Side-chain changes in a minibinder against CheY

A proline at the beginning of a helix marks the site studied here on CheY, a chemotaxis response regulator from Chitinophagaceae. Its ring offers a small nonpolar surface, while a nearby strand offers backbone groups for hydrogen bonding. All structures and effects on binding come from a structure prediction model, so they are plausible estimates and not measurements.

Target sequence: MTGFSGRYVLLAEDDIDDQEFLIEALHELDPELNVHVADSGEKAIEYLSSVTVTSFPSLIILDYNLPKINGQQILSYLKNDERYDGVTKLVWSTSNAPHYVQCCLQEGAKAYLVKPTDLGGIKKVAATMLAYCSS

Starting binder sequence: MSDKVIIFEVIDIEFIELVRRLYDEGFDDPREVLDSLIRYYEERGIEVEILGDEEDLLDFLEDLREVIEEEENQ

The predicted pose of the binder on its target:
């Protein structure tokens, strides 16, 4: 399947293991998917501020627990930039605290995804993430 | 060709609003809320899959009730 060729996902995630588990799961489902990793909130915002109109990501995945600039703060940044209104934003996190969930959804996240504790769960979440990609 | 929803590990606005509606209607048992969510989707031809521990999901539904009630009291 090449429906995702030339498209990419922005992944804001500072934990190497979480990066590798999710990227592996995404590639198992779509081997041609490009994943751009920002390993801090600051790098994510720097990247997003520099994107040209022809290179927007098809999907933005934000770890809530980024140090200094967390996933909710990145959502707030994106909410102020109309260029990103049409780009799906997902938050994924080890915490399912309802206050965090509610806040992220109010700030424009399409869904809040709880990080599974096993690889089978990660594959199912990755499949859901890909369903949100425009193709 | 049924659609599928994955409850708990994927939480979107529709899920939150369904839970809010159930609590507003007077449900107060997270088990009954979960059963009602499942019936809601199944009546519409949507297959339900629950990821994660059901006890953690029930705890989440109870904690979510408290957040919803706090917002309504502001």
């Amino acid at each position: 399947m090449t429906g995702f060729s030339g498209r990419y996902v922005l992944l804001a995630e500072d934990d190497i293991d979480d990066q590798e588990f999710l990227i592996e799961a995404l590639h198992e489902l779509d081997p041609e998917l490009n994943v751009h990793v920002a390993d801090s909130g600051e790098k994510a915002i720097e990247y997003l501020s520099s994107v040209t109109v022809t290179s927007f990501p098809s999907l933005i995945i934000l770890d809530y627990n980024l140090p200094k600039i967390n996933g909710q703060q990145i959502l707030s940044y994106l909410k102020n930039d109309e260029r990103y209104d049409g780009v799906t934003k997902l938050v994924w996190s080890t915490s399912n605290a309802p206050h965090y969930v509610q806040c992220c959804l109010q700030e424009g996240a399409k869904a809040y995804l709880v990080k599974p504790t096993d690889l089978g769960g990660i594959k199912k979440v990755a499949a859901t993430m890909l369903a949100y990609c425009s193709s | 060709m049924s659609d599928k929803v994955i409850i708990f590990e994927v939480i979107d606005i529709e899920f939150i609003e369904l839970v809010r509606r159930l609590y507003d209607e007077g449900f107060d048992d997270p088990r009954e809320v979960l059963d009602s969510l499942i019936r809601y989707y199944e009546e519409r031809g949507i297959e339900v899959e629950i990821l994660g521990d059901e006890e953690d999901l029930l705890d989440f539904l109870e904690d979510l009730r408290e957040v919803i009630e706090e917002e309504e009291n502001q």

The binder has 74 residues, and every higher residue number below belongs to the target. The proline, P98, lies against F60, D63, L64 and V67 of the binder's third helix. A binder loop pairs with the target strand through backbone hydrogen bonds, E9 to V114 and I11 to Y112. Binder E49 and L51 meet K124 on another target helix. Each candidate is made from the best design so far and compared with it, and its changes are carried forward only where stated.

For the F8H/E71T candidate, predicted binding strength stays about the same. In the binder's first strand, histidine replaces packing against target N96 with a hydrogen bond. In the third helix, the shorter threonine loses the hydrogen bond to Q102, while E70 gains one to H99 and L64 leaves P98. These gains and losses may offset each other.

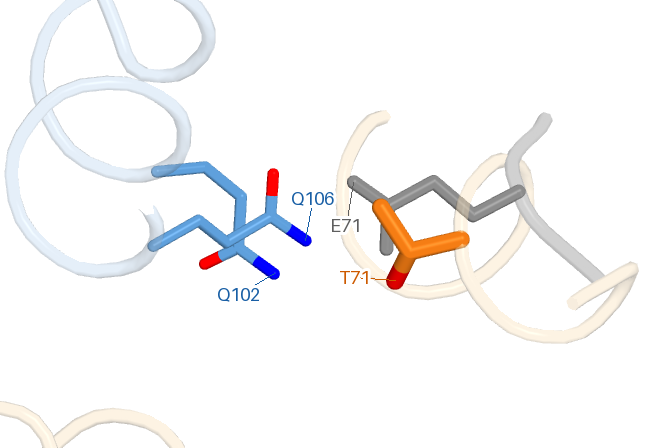
E71T beside target Q102 and Q106, with the old side chain gray, the new one orange and target residues blue. Only one of the repeated predictions is pictured each time, with dashes for its possible hydrogen bonds; some don't hold up in repeat predictions, and the text doesn't count them.

With E9G, the binder is predicted to outperform the best design so far by a wide margin. This loop position keeps its backbone hydrogen bond to target V114, so the contacts do not explain the gain. Glycine may allow a more comfortable backbone conformation, or remove a poorly placed charge. E9G is carried forward.

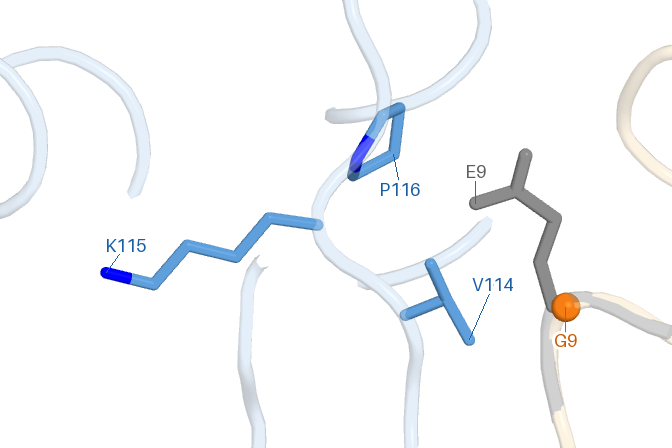
E9G beside target V114, K115 and P116.

Relative to the best design so far, I11L/E71V weakens the modelled association. Leucine in the binder loop retains the V101 contact and the backbone bond to Y112, and adds packing against Y112. Position 71 only grazes the target before and after. The added contact brings no net benefit, and neither change can be blamed individually.

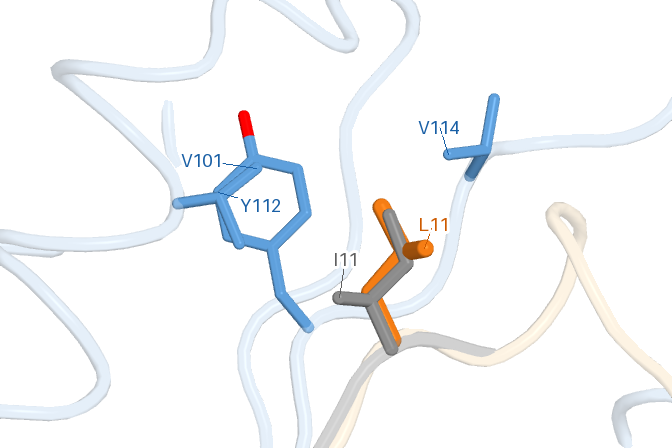
I11L beside target V101, Y112 and V114.

Introducing F60M/D63P severely impairs predicted binding. The binder, which previously set F60 against target N96, P98 and V101 and D63 against P98, can no longer be placed reliably. Loss of the aromatic ring and distortion of the third helix by proline are both plausible causes.

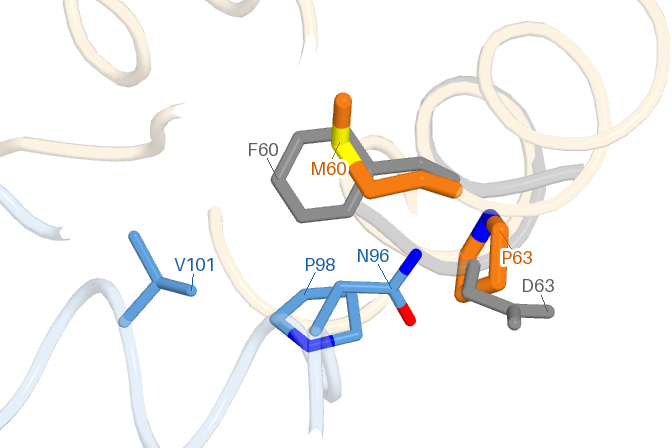
F60M/D63P laid onto the earlier design's pose, with target N96, P98 and V101.

For F8Q/I16V/E49N/F60I, computed binding strength falls sharply, and the position of the binder becomes uncertain. The changes remove the aromatic rings next to target N96, shorten a peripheral side chain in the first helix, and eliminate the charge that pairs with K124. Their separate effects are unresolved.

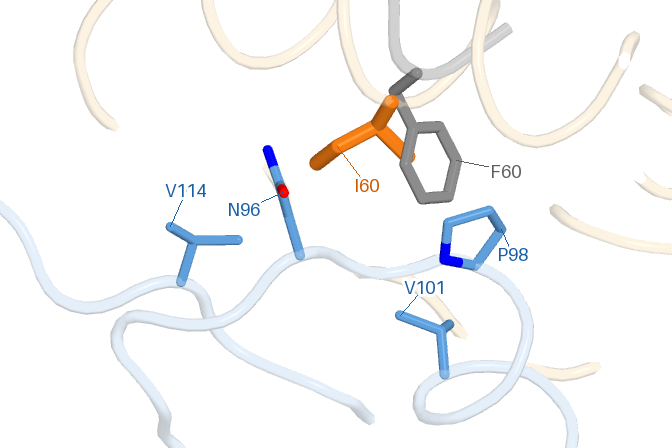
F60I beside target N96, P98, V101 and V114.

The I16L/L51R/D63E/V67Y candidate is expected to fall far short of the best design so far. Binder L16 settles against L105, R51 hydrogen bonds to the K124 backbone, E63 stays on P98, and Y67 extends to Q102, but F60 loses V101. Placing arginine beside a target lysine may carry an electrostatic cost, or the larger helix residues may disturb the fit.

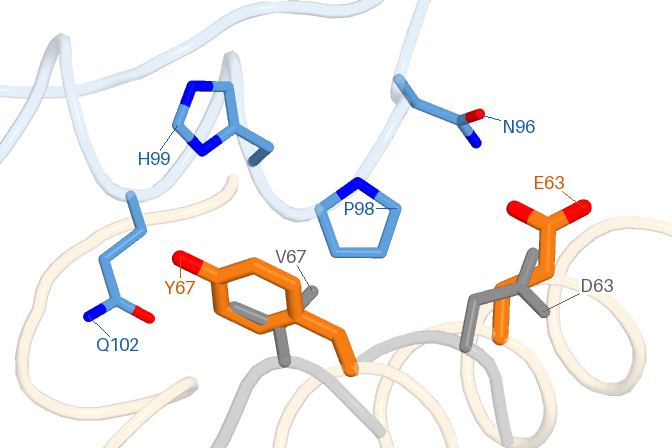
V67Y/D63E beside target N96, P98, H99 and Q102.

G9W weakens the predicted association. Tryptophan preserves the loop's backbone bond to target V114 and adds side-chain packing on the same residue. Since both glutamate and tryptophan fare worse than glycine, backbone freedom or small size probably matters more here than extra contact.

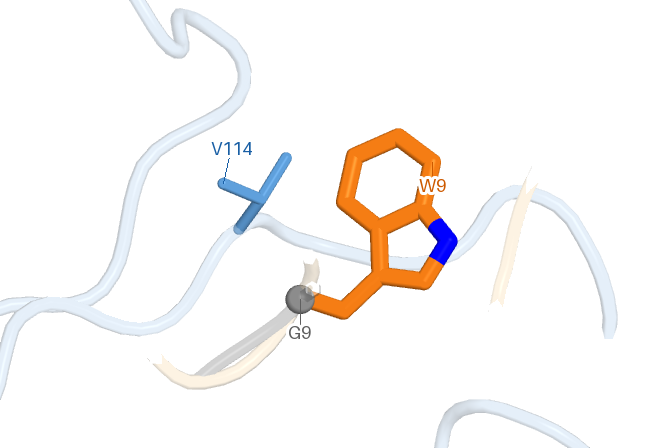
G9W beside target V114.

On its own, F60R greatly impairs modelled binding, and no dependable arrangement of the complex emerges. A flexible, charged side chain replaces the ring that covered target N96, P98 and V101. The loss traces to binder position 60 alone, and suggests that this largely nonpolar patch is much better served by phenylalanine's flat, hydrophobic face.

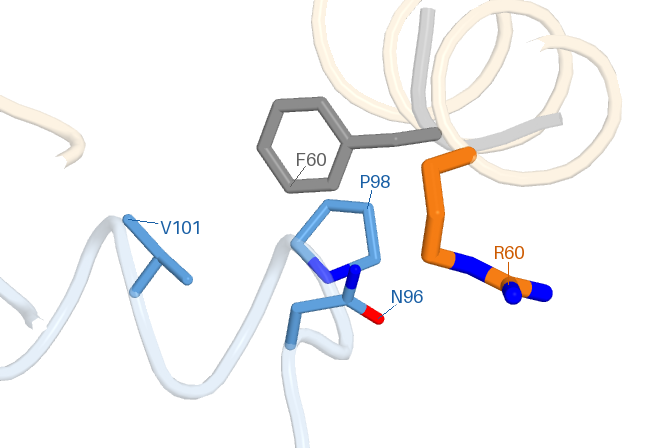
F60R beside target N96, P98 and V101.

For G9H/E49P/F60L/L64A, predicted binding strength drops steeply, leaving the new contacts undefined. The candidate restores a side chain at position 9, replaces the K124 salt-bridge partner with a proline in the second strand, and reduces the hydrophobic bulk over target P98. Any of these could contribute.

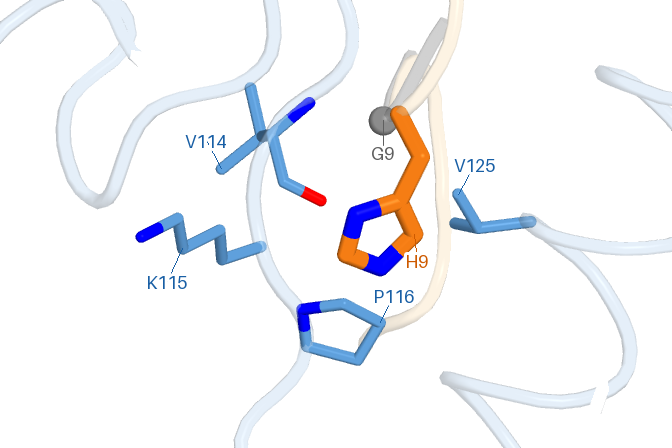
G9H beside target V114, K115, P116 and V125.

With F60T/L64M, the binder is computed to perform far below the best design so far, and its docking is unreliable. Both positions previously rested on target P98. Threonine is probably too short to replace the ring and is also a poor helix former, although methionine's share in the result is unknown.

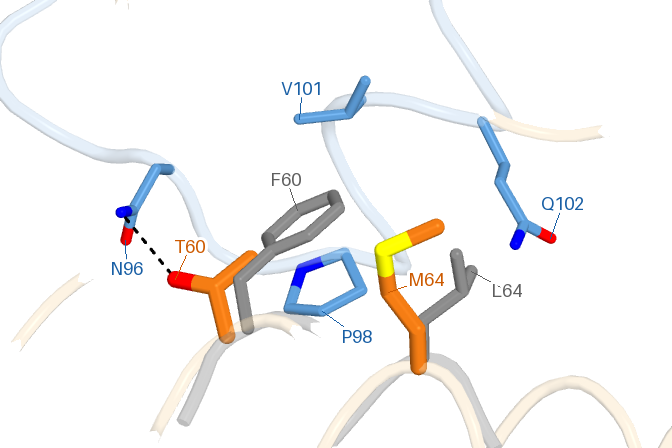
F60T/L64M beside target N96, P98, V101 and Q102.

Compared with the best design so far, I13L/E49N/F60D/V67L greatly weakens the predicted association. No trustworthy placement remains. The leucine changes are chemically mild, whereas E49N removes the charge facing target K124 and F60D puts a carboxylate where a ring met P98 and V101. Burying that charge would probably be costly.

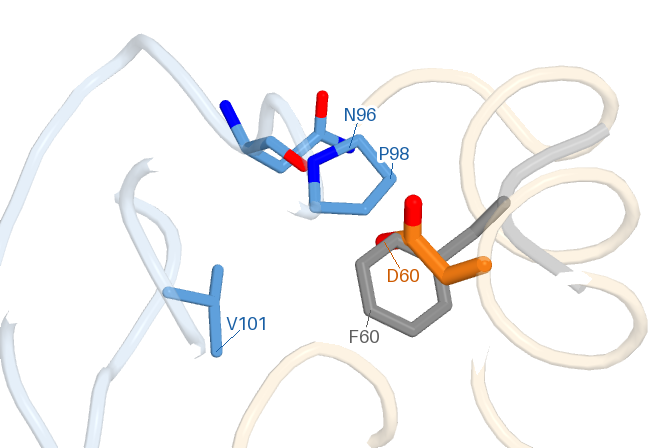
F60D beside target N96, P98 and V101.

In this binder, L64K strongly impairs expected binding. Leucine in the third helix lies against target P98 and Q102; lysine instead hydrogen bonds to Q102, and binder V67 also loses contact with P98. The polar bond appears to be a poor exchange for nonpolar cover over the proline.

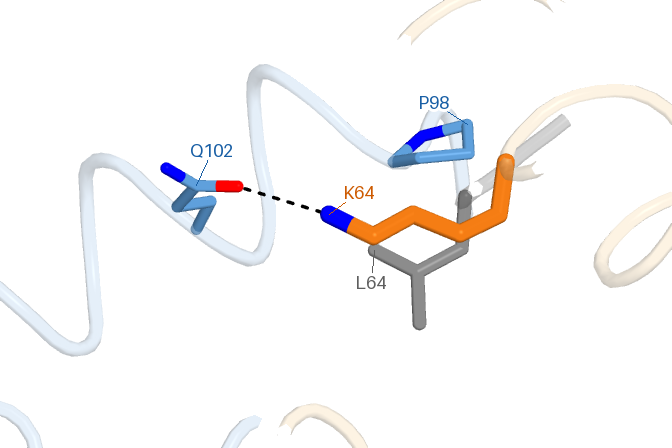
L64K beside target P98 and Q102.

For I6E/V10A/D12A/F60Y, modelled binding strength shrinks drastically, and the binder has no well-defined position. The alanines trim loop side chains that touched target L113, T128 and A111, while I6E adds charge near T128. Tyrosine keeps the ring at position 60 but adds a hydroxyl that may fit poorly, a possibility this combination cannot establish.

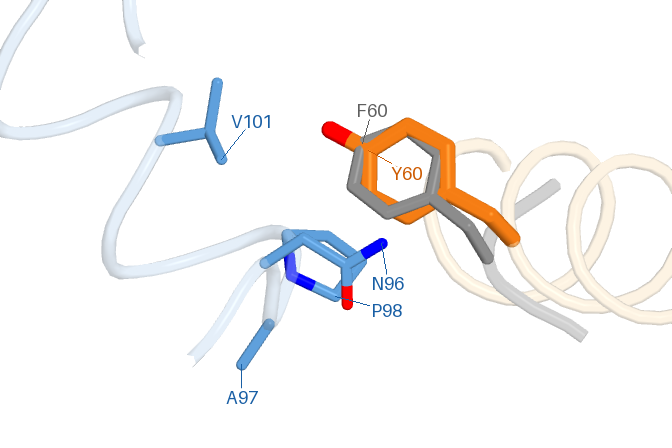
F60Y beside target N96, A97, P98 and V101.

The S2N/I11Y/L64M/V67F candidate is predicted to outperform the best design so far, and all four changes are carried forward. Binder Y11 keeps the V101 contact and the backbone bond to Y112, adds packing on N96 and Y112, and hydrogen bonds to N96. A ring with a polar tip seems suited to this mixed surface. M64 retains P98 and Q102, F67 adds Q102 to its P98 and H99 contacts, and N2 makes no lasting contact. Elsewhere, binder I16 gains V101 as F60 loses it, and L51 gains V125. The improvement belongs to the set as a whole.

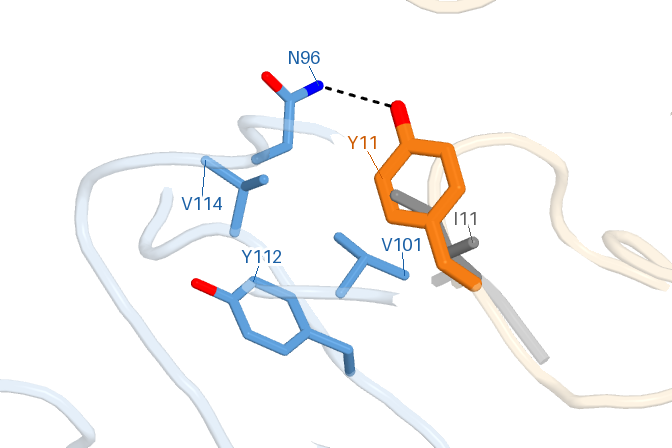
I11Y beside target N96, V101, Y112 and V114.

V10I/I13H leaves the computed association essentially unaltered. Isoleucine in the binder loop touches target L113 and T128 just as valine does, consistent with their similar branched shapes. Histidine in the first helix stays against L105 and adds a hydrogen bond to its backbone, without evident net benefit.

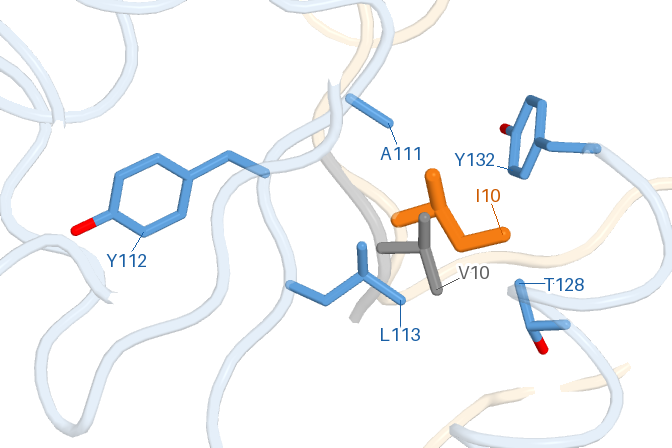
V10I beside target A111, Y112, L113, T128 and Y132.

Introducing V10Y/D63S impairs predicted binding. Tyrosine reaches target A111 as well as L113 and T128, and serine still touches P98, so lost contacts do not account for the result. The ring may crowd the paired strand, or serine may make the third helix less stable.

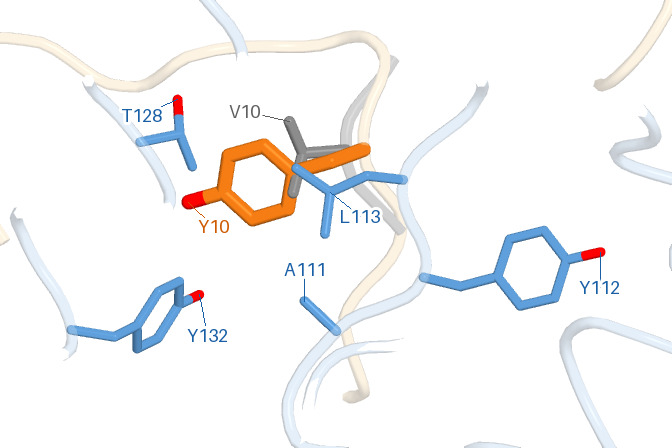
V10Y beside target A111, Y112, L113, T128 and Y132.

For I6K/I13E, predicted binding strength grows, and both changes are carried forward. Position 6 in the first strand has no persistent target contact with either side chain. E13 only brushes L105, where isoleucine packed, and binder D12 loses A111. The contacts offer no explanation; replacing exposed hydrophobic residues with charged ones may favor the binder's own fold.

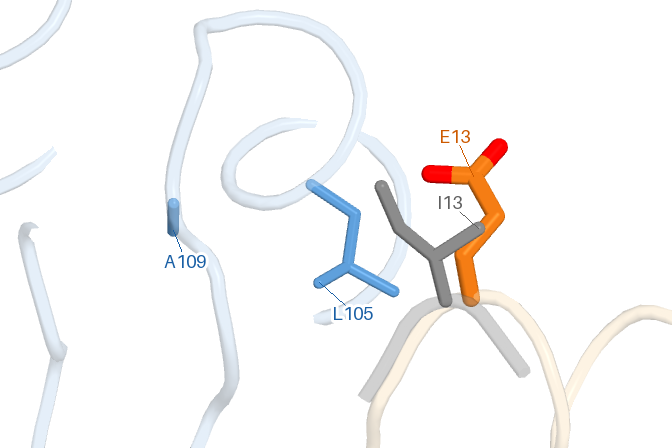
I13E beside target L105 and A109.

With I50L/L51I, the binder is expected to perform much like the best design so far. The backbone of L50, in the second strand, gains a hydrogen bond to target K124, and I51 maintains packing on K124 and V125. This region appears to tolerate an exchange of similar aliphatic side chains.

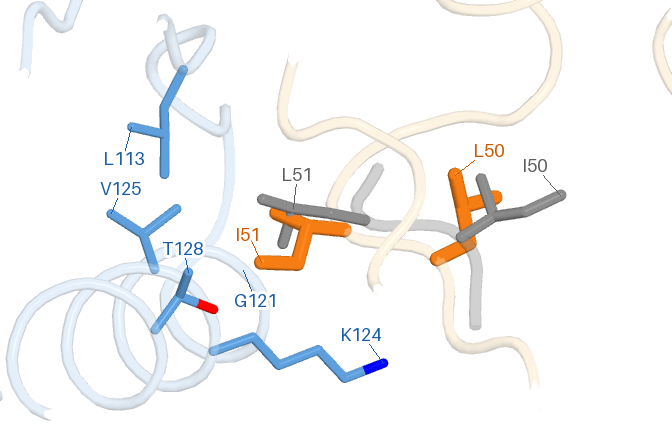
I50L/L51I beside target L113, G121, K124, V125 and T128.

Relative to the best design so far, I16V/E47K makes little difference to the modelled association. The smaller valine in the first helix keeps target Q102 but loses V101. Position 47 in the second strand remains without a stable target contact, and the backbone of binder D56 gains a hydrogen bond to N96. These small shifts may balance.

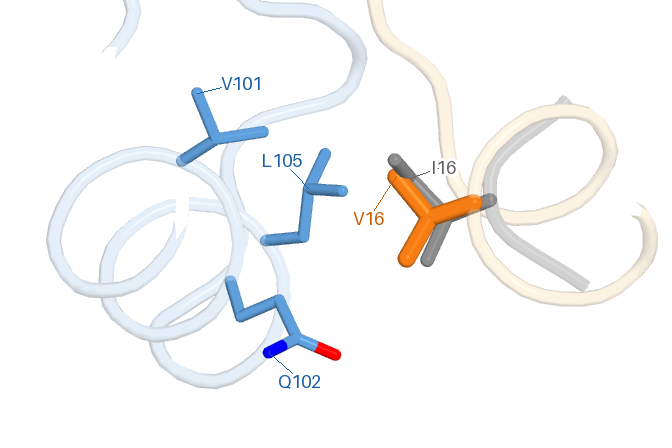
I16V beside target V101, Q102 and L105.

The best design overall carries S2N/I6K/E9G/I11Y/I13E/L64M/V67F. It is predicted to bind far better than the starting design, and its interface is modelled with confidence.

Final binder sequence: MNDKVKIFGVYDEEFIELVRRLYDEGFDDPREVLDSLIRYYEERGIEVEILGDEEDLLDFLEDMREFIEEEENQ

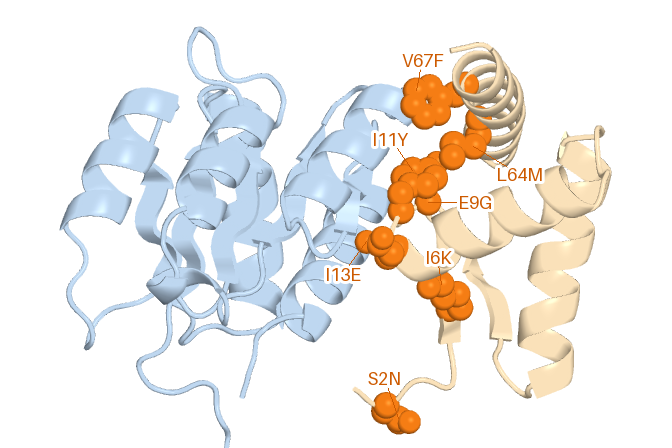
The whole final complex, with the target pale blue, the binder pale orange and side chains that differ from the start as orange spheres.

The predictions favor a binder that covers target P98 and its neighbors with large hydrophobic side chains, here F60, M64 and F67, with D63 alongside. Phenylalanine is the best-supported choice at position 60. Every candidate that replaces it loses a reliable placement, although only arginine is tested alone. Position 64 accommodates leucine or, with its accompanying changes, methionine.

Along the target strand, the predictions favor glycine at binder position 9, which gives the only large gain even though its V114 bond is not among the final contacts. Position 10 suits valine or isoleucine against L113. Tyrosine at position 11, favored as part of a combination, joins backbone pairing at Y112 to contacts with N96 and V101. Around these, aliphatic binder residues complete the surface, with I7 on T128, I16 on V101 and Q102, and L51 on K124 and V125, while R20 hydrogen bonds to Q102. Charge is favored at peripheral positions 6 and 13, taken together. The predictions argue against positive charge at positions 60 and 64, against a bulky or acidic residue at position 9, and against trading hydrophobic cover of P98 for a hydrogen bond.